Designing a minibinder against a Pontixanthobacter monooxygenase

The starting design is a 73-residue minibinder that lies against the antibiotic biosynthesis monooxygenase from Pontixanthobacter, making contact through its first and third helices.

Target sequence: MITVIGKIKLPVDQVEKAREALVKAVAATRAEEGCIEYNFAEDVTEPGVLRISEVWDSKERLAPHFKSAHMVEFMTVAATLDVTERKVTMYEVSGSTPL

Starting binder sequence: GEFFFDDDEDDEEFERFLSKFNKIMDLKIRRRRGEDSEEIREELEELAAEIEEEGDDEDYEGGYLRVIKALLQ

In silico complex, binder last:
Amino acid sequence: MITVIGKIKLPVDQVEKAREALVKAVAATRAEEGCIEYNFAEDVTEPGVLRISEVWDSKERLAPHFKSAHMVEFMTVAATLDVTERKVTMYEVSGSTPL
Amino acid sequence: GEFFFDDDEDDEEFERFLSKFNKIMDLKIRRRRGEDSEEIREELEELAAEIEEEGDDEDYEGGYLRVIKALLQ
């Protein structure tokens, strides 16, 4: 099981354009085999910061995601955005316990 | 950081795909920050050539190459 946690930062006036592209990318990604969770959330205390949280069955399921048509489409939009910071970390997790 | 993925066959294939995605995003950020545009262009062109040489996979070749071409514009 793989957990991905991260953030991207962009100018506040570009968040709407990012949101429009992300709505489509998130919907398509959630339909991928082995995608358990895929979320982008606006940080309520840091304008322009989008927080990333993902859960995948395995690395094998996550690898095709980077070649998918919807990720390529998203990256094409992202190339027009002034992303100033990106920090994304993948964690291999041995288990999970609902609280 | 300081951690490496262990070298096994599944990790190698995964890391190859992930590293290209991460490299594209890194180069984009560096270019936006005003780093040496000539160096960034060379790195983008090298990455595109590498993908063309490796990838006969239609998703791989079409996807990443299209993004790199957009960044080279």

Along the binder's first helix, F14, F17, L18, F21 and I24 cover a helical stretch of the target that includes K59, A63, F66, K67, M71 and M75. Farther along, binder residues N22, M25, K28, I29 and R32 reach the target's A78, A79, L81–V83 loop and strand residue R86. The binder's third helix adds Y60, Y64, V67 and L71. All structures and changes in binding described here come from computation, not experiment. Each round makes replacements in the running best binder and is compared with it.

Round 1 makes the replacement E2F at a binder loop position with no steady target contact. The ranking is essentially unchanged, and the starting design stays. The phenylalanine finds no lasting partner either, so its hydrophobic ring probably has nothing to offer here.

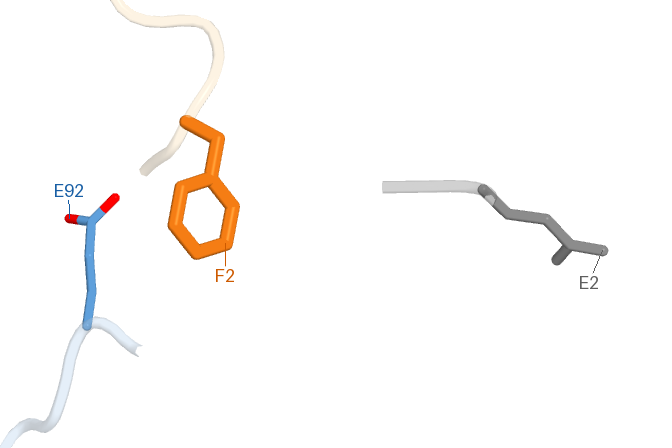
E2F near target E92, with the old binder laid onto the new pose, the old side chain in gray, the new one in orange and target residues in blue. The close-ups each come from a single predicted structure, whose polar contacts are dashed; some don't hold up in repeat predictions, and the text doesn't count them.

Round 2 combines F21H and R32K. Binder F21 packs against the target's F66, M71 and M75, while binder R32 forms a salt bridge with target D82. The variant ranks lower and is dropped. It has no reliable pose from which to read contacts. A more polar ring may suit that hydrophobic patch less well, but the effect cannot be assigned to either replacement.

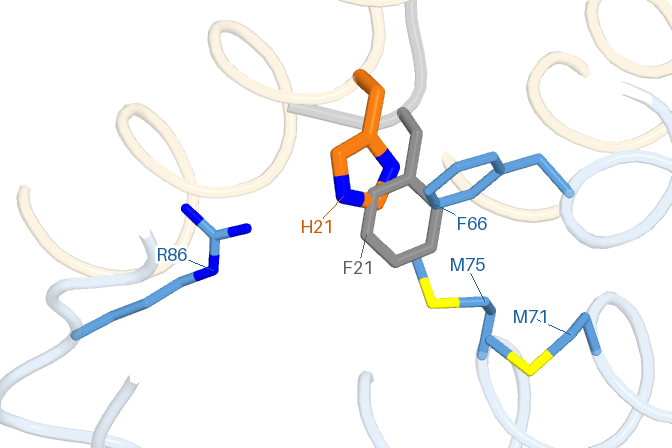
F21H beside the target's F66, M71, M75 and R86.

Round 3 pairs D6S, away from steady contact, with F14Y, whose phenylalanine touches the target's K59, L62, A63, F66 and M90. Predicted affinity increases, and both replacements are carried forward. The tyrosine keeps these contacts except F66, and serine makes none. Elsewhere, binder E13 now meets target A63, binder F21 reaches target R86 and binder M25 reaches target M75. The hydroxyl may suit a partly exposed site beside a lysine, although the loss of the aspartate's charge could also contribute.

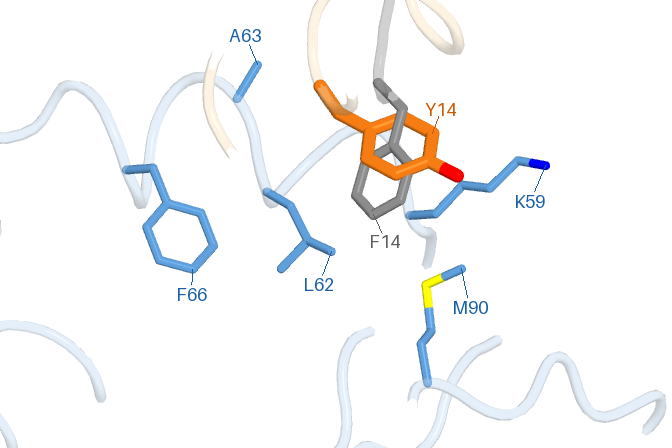
F14Y with target residues K59, L62, A63, F66 and M90.

In round 4, E13V replaces a glutamate resting on target A63, and F21T replaces the ring lying against the target's F66, M71, F74, M75 and R86. The variant ranks far worse, and neither is kept. Its placement on the target is uncertain. Threonine is probably too short to cover the ring's patch, and both new residues are beta-branched, which tends to weaken a helix.

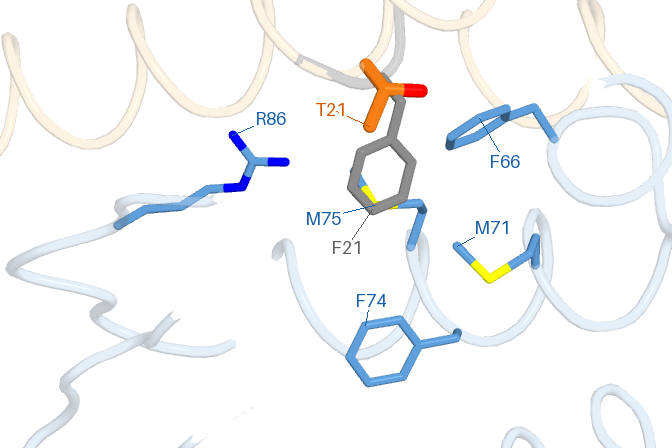
F21T and the target's F66, M71, F74, M75 and R86.

Round 5 tests F17V alone, where the phenylalanine lies on the target's A63 and K67. This is predicted to stabilize the complex and joins the running best. Valine touches target F66 and K67, binder E13 and E58 both form salt bridges with K67, and binder Y64 reaches target M75. The side contacts gained in round 3 disappear. Removing the bulky ring plausibly gives the acidic side chains access to the lysine.

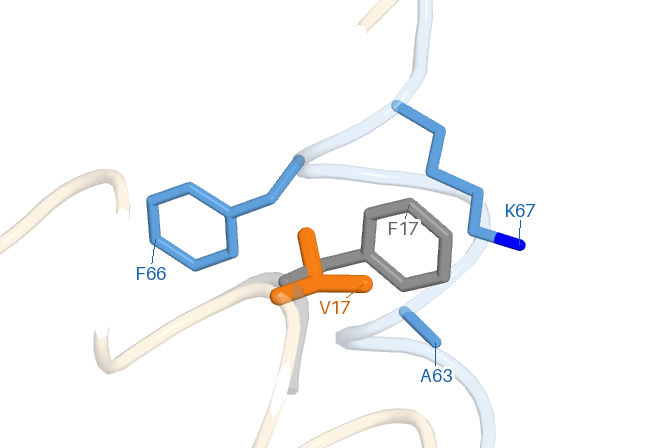
F17V beside the target's A63, F66 and K67.

Round 6 brings L18F and V67I. Binder L18 contacts target F66, and binder V67 contacts target M75 and T76. Predicted affinity holds about steady, so the running best stands. Both larger side chains keep the same partners, suggesting that the added bulk fits but covers little useful new surface.

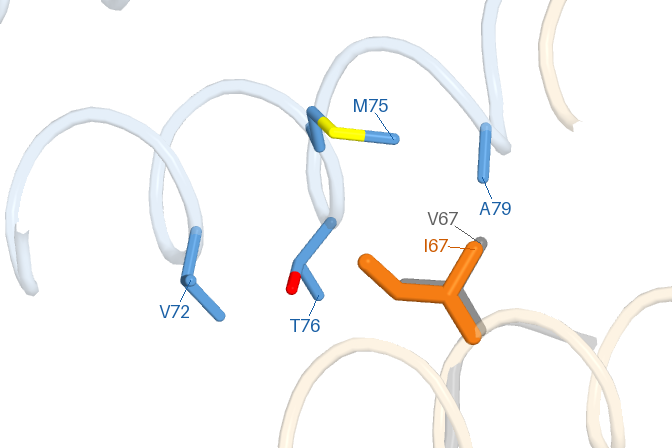
V67I with target residues V72, M75, T76 and A79.

Round 7 tries L18A, again at the leucine touching target F66, together with D56N in a binder loop that has no steady contact. The pair ranks higher and is adopted. Alanine still touches F66, while asparagine stays clear of the target. A methyl group is apparently enough here, and alanine favors helices, but the contacts do not explain the gain or show which replacement supplies it.

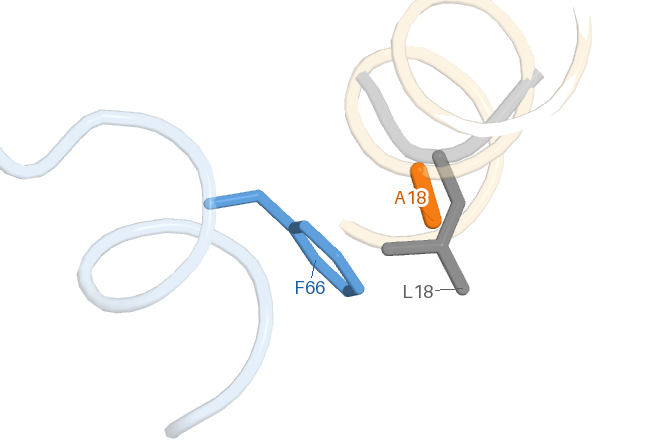
L18A next to the target's F66.

Round 8 introduces M25R and R33F. The methionine packs against the target's A78 and R86, and the arginine only grazes target T84. The variant ranks much lower and is discarded. No dependable pose emerges. Arginine at binder position 25 would put positive charge beside target R86, a plausible penalty, though R33F may share responsibility.

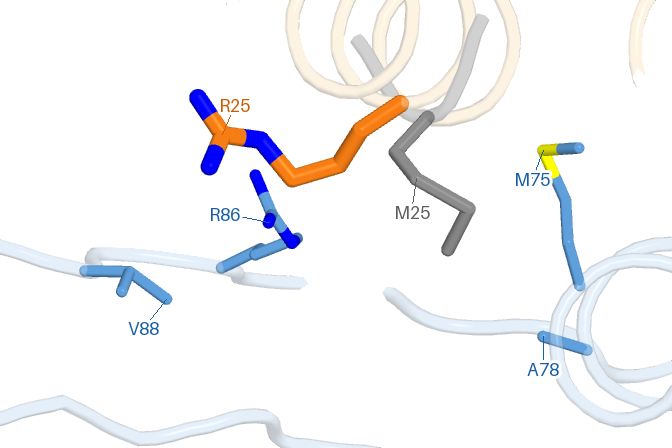
M25R near the target's M75, A78, R86 and V88, with the variant laid onto the earlier design's pose.

Round 9 changes the same methionine, between target A78 and R86, with M25E alone. The modelled interface deteriorates, so methionine stays. Glutamate touches R86 without forming a salt bridge and loses A78, and binder K28 loses its hydrogen bond to the backbone of target L81. With both charges faring poorly, the site seems to prefer a nonpolar side chain, despite the neighboring arginine.

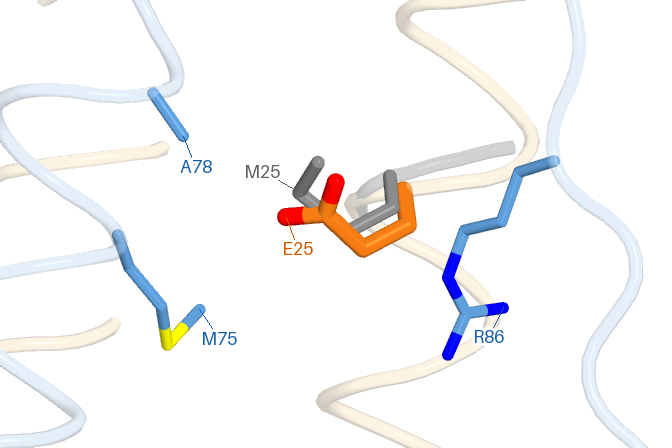
M25E with target residues M75, A78 and R86.

Round 10 combines E13D and K28M. The glutamate forms a salt bridge with target K67, while the lysine rests on target A79 and hydrogen-bonds to the backbone of target L81. Together they rank better, and both enter the running best. Aspartate preserves the salt bridge, and methionine trades the hydrogen bond for packing on both A78 and A79. Binder I29 extends to target T84 and E85, and binder R32 gains a hydrogen bond to the A79 backbone. An uncharged chain probably suits the two alanines, though its contribution is not isolated.

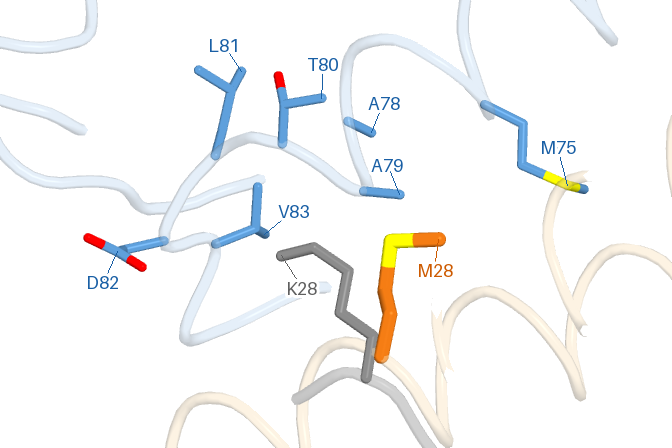
K28M beside the target's M75 and A78 through V83.

Round 11 applies F21H and I29V. The phenylalanine sits on the target's F66, M71 and M75, and the isoleucine spans target V83 through R86. The ranking barely moves, and the pair is not retained. Histidine loses M71 and valine loses R86, while binder R31 and L71 pick up contacts with target A79, perhaps compensating. Unlike in round 2, histidine is tolerated, so its effect may depend on the surrounding sequence.

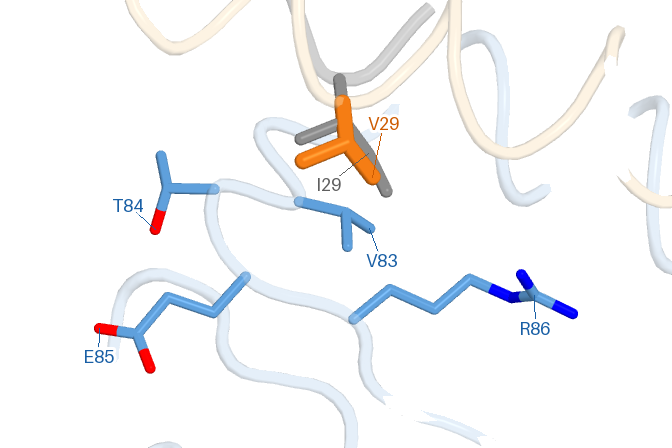
I29V along the target's V83, T84, E85 and R86.

Round 12 consists of V17L, at the valine touching target F66 and K67, and I29L, at the isoleucine along target V83 through R86. Predicted affinity decreases, and both are left behind. Leucine 17 adds target A63, as the original phenylalanine did, while leucine 29 loses R86. Renewed bulk at binder position 17 would fit the lesson of round 5, but either leucine could be responsible.

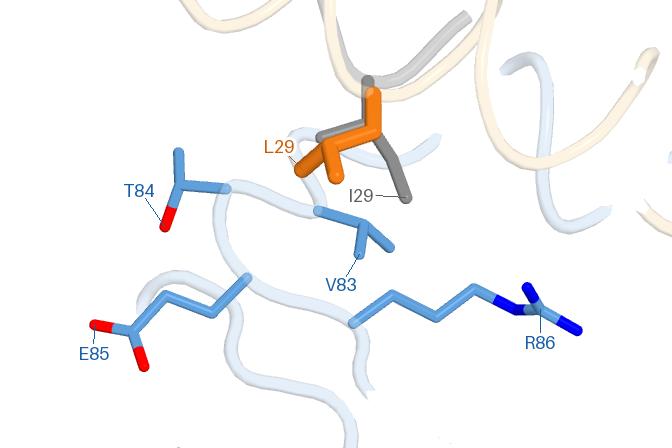
I29L against target residues V83, T84, E85 and R86.

Round 13 tests R32K by itself. The arginine packs on target D82, forms a salt bridge with it and hydrogen-bonds to the target backbone at A79 and L81. The variant ranks about level, leaving arginine in place. Lysine retains the D82 contacts but not the backbone bonds, which suggests that the positive charge matters more than those bonds do.

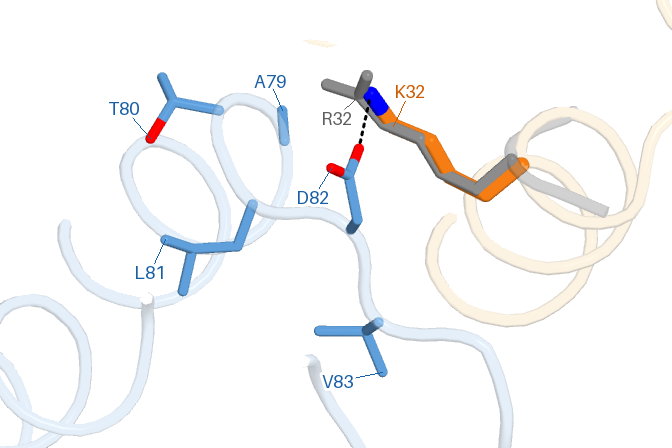
R32K with the target's A79, T80, L81, D82 and V83.

Round 14 joins D13S, at the aspartate paired with target K67, and I24T, at the isoleucine on target M75. The modelled interface deteriorates sharply, and the running best is unchanged. Serine has no steady contact, and binder E58 also loses its salt bridge to K67. Threonine still touches M75, but with a smaller, more polar surface. Lost charge pairing and poorer hydrophobic cover are both plausible causes.

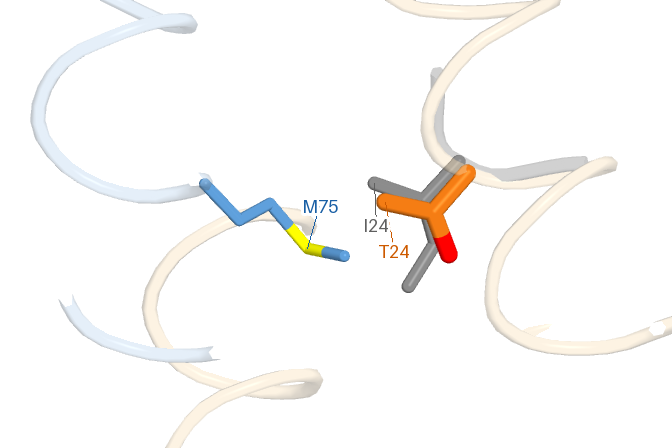
I24T next to the target's M75.

Round 15 makes Y14F and A18G, whose old side chains now touch target L62 and F66, respectively. There is no appreciable change in rank, and neither is adopted. Phenylalanine only brushes target A63, and glycine scarcely reaches F66. This tolerance suggests that neither the tyrosine hydroxyl nor the alanine methyl is essential in this background.

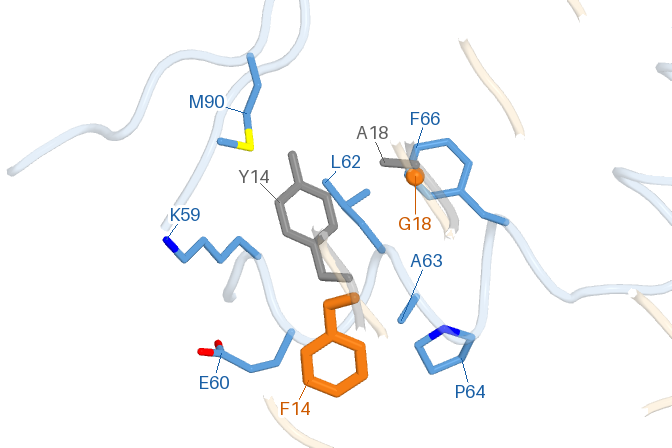
Y14F and A18G near the target's K59, L62, A63, F66 and M90.

In round 16, D10Q replaces an aspartate in marginal contact with target E60. Predicted affinity stays much the same, so aspartate remains. Glutamine is just as peripheral, and any repulsion between the two acids was probably too weak to matter.

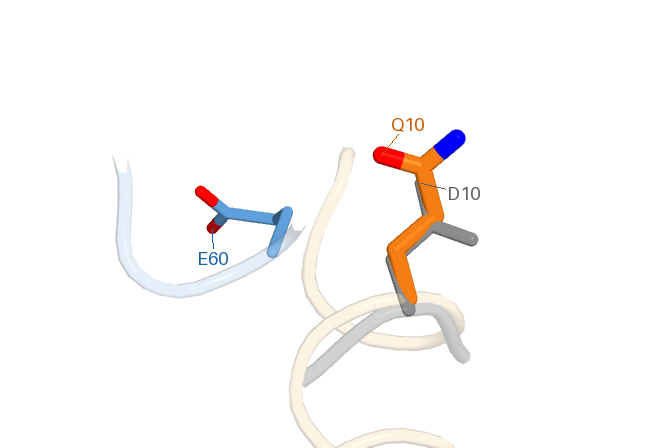
D10Q near the target's E60.

Round 17 pairs Y14E, at the tyrosine on target L62, with F21K, at the ring on target F66, M71 and M75. The combination is predicted to destabilize the complex greatly and is set aside. The model cannot place the binder with confidence. Both replacements put a charge where an aromatic ring covered nonpolar surface, which is likely costly, though their separate effects are unknown.

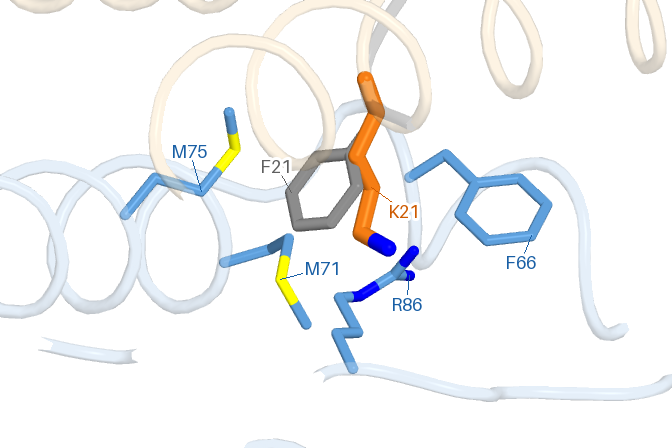
F21K with target residues F66, M71, M75 and R86.

Round 18 brings K20W, at a lysine without steady target contact, and I29A, at the isoleucine lying along target V83 through R86. The modelled interface improves, and both are carried forward. Tryptophan makes no steady contact, and alanine touches only V83. Binder R32, however, now also packs on target V83 and T84, and binder M28 reaches target M75. The smaller residue may let its neighbors settle closer, although tryptophan could be acting indirectly.

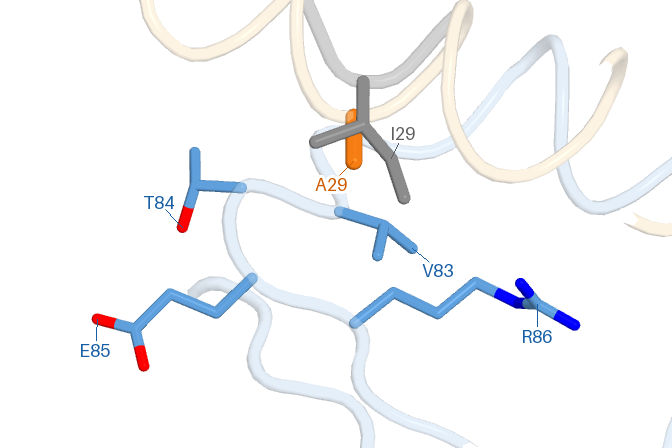
I29A beside the target's V83, T84, E85 and R86.

Round 19 combines D11R and R32K. The aspartate has no steady contact by now, while the arginine packs on target D82 through T84, pairs with D82 and bonds to the target backbone at A79 and L81. The variant ranks about the same and is not kept. The new arginine sits near the like-charged target K59, and lysine keeps the salt bridge but loses V83 and the backbone bonds. As in round 13, retaining the charge pair appears sufficient.

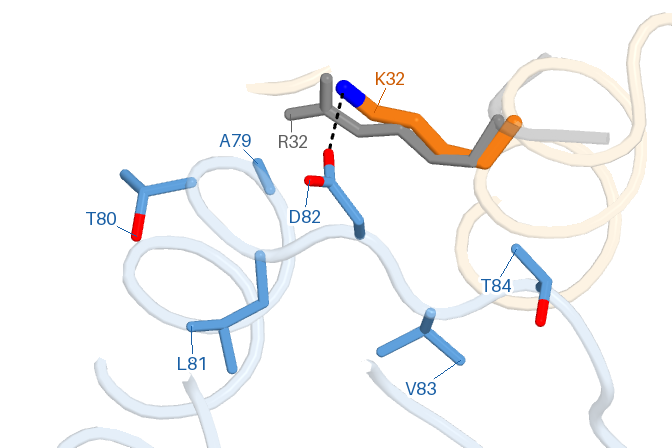
R32K with target residues A79 through T84.

The best design overall is the one from round 18, carrying D6S, E13D, F14Y, F17V, L18A, K20W, K28M, I29A and D56N. It ranks far higher than the starting design, and its interface is predicted with confidence.

Final binder sequence: GEFFFSDDEDDEDYERVASWFNKIMDLMARRRRGEDSEEIREELEELAAEIEEEGNDEDYEGGYLRVIKALLQ

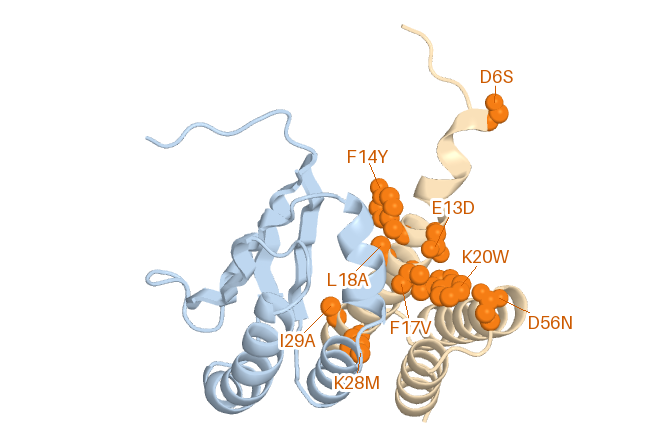
The final complex, with the target in pale blue, the binder in pale orange and side chains that differ from the start as orange spheres.

The predictions favor a binder that covers the target's F66, M71, M75, A78 and A79 with nonpolar side chains: a ring at binder position 21, isoleucine at 24 and methionines at 25 and 28, supported by Y64 and V67 on the third helix. Around this core they favor an aromatic residue at binder position 14, near target K59 and A63, and small residues at 17, 18 and 29. Only F17V among these gains was tested alone.

At the edges, the predictions favor complementary polar groups. Binder position 32 can use arginine or lysine against target D82, and in the final model binder N22 and D26 engage target R86. An acid at binder position 13 accompanies the higher-ranking designs, although its salt bridge to target K67 is not among the final model's contacts. The changes to avoid are charge at binder position 25 and, on the evidence of paired replacements, charge at 14 or 21, threonine at 21 or 24, and renewed bulk at 17.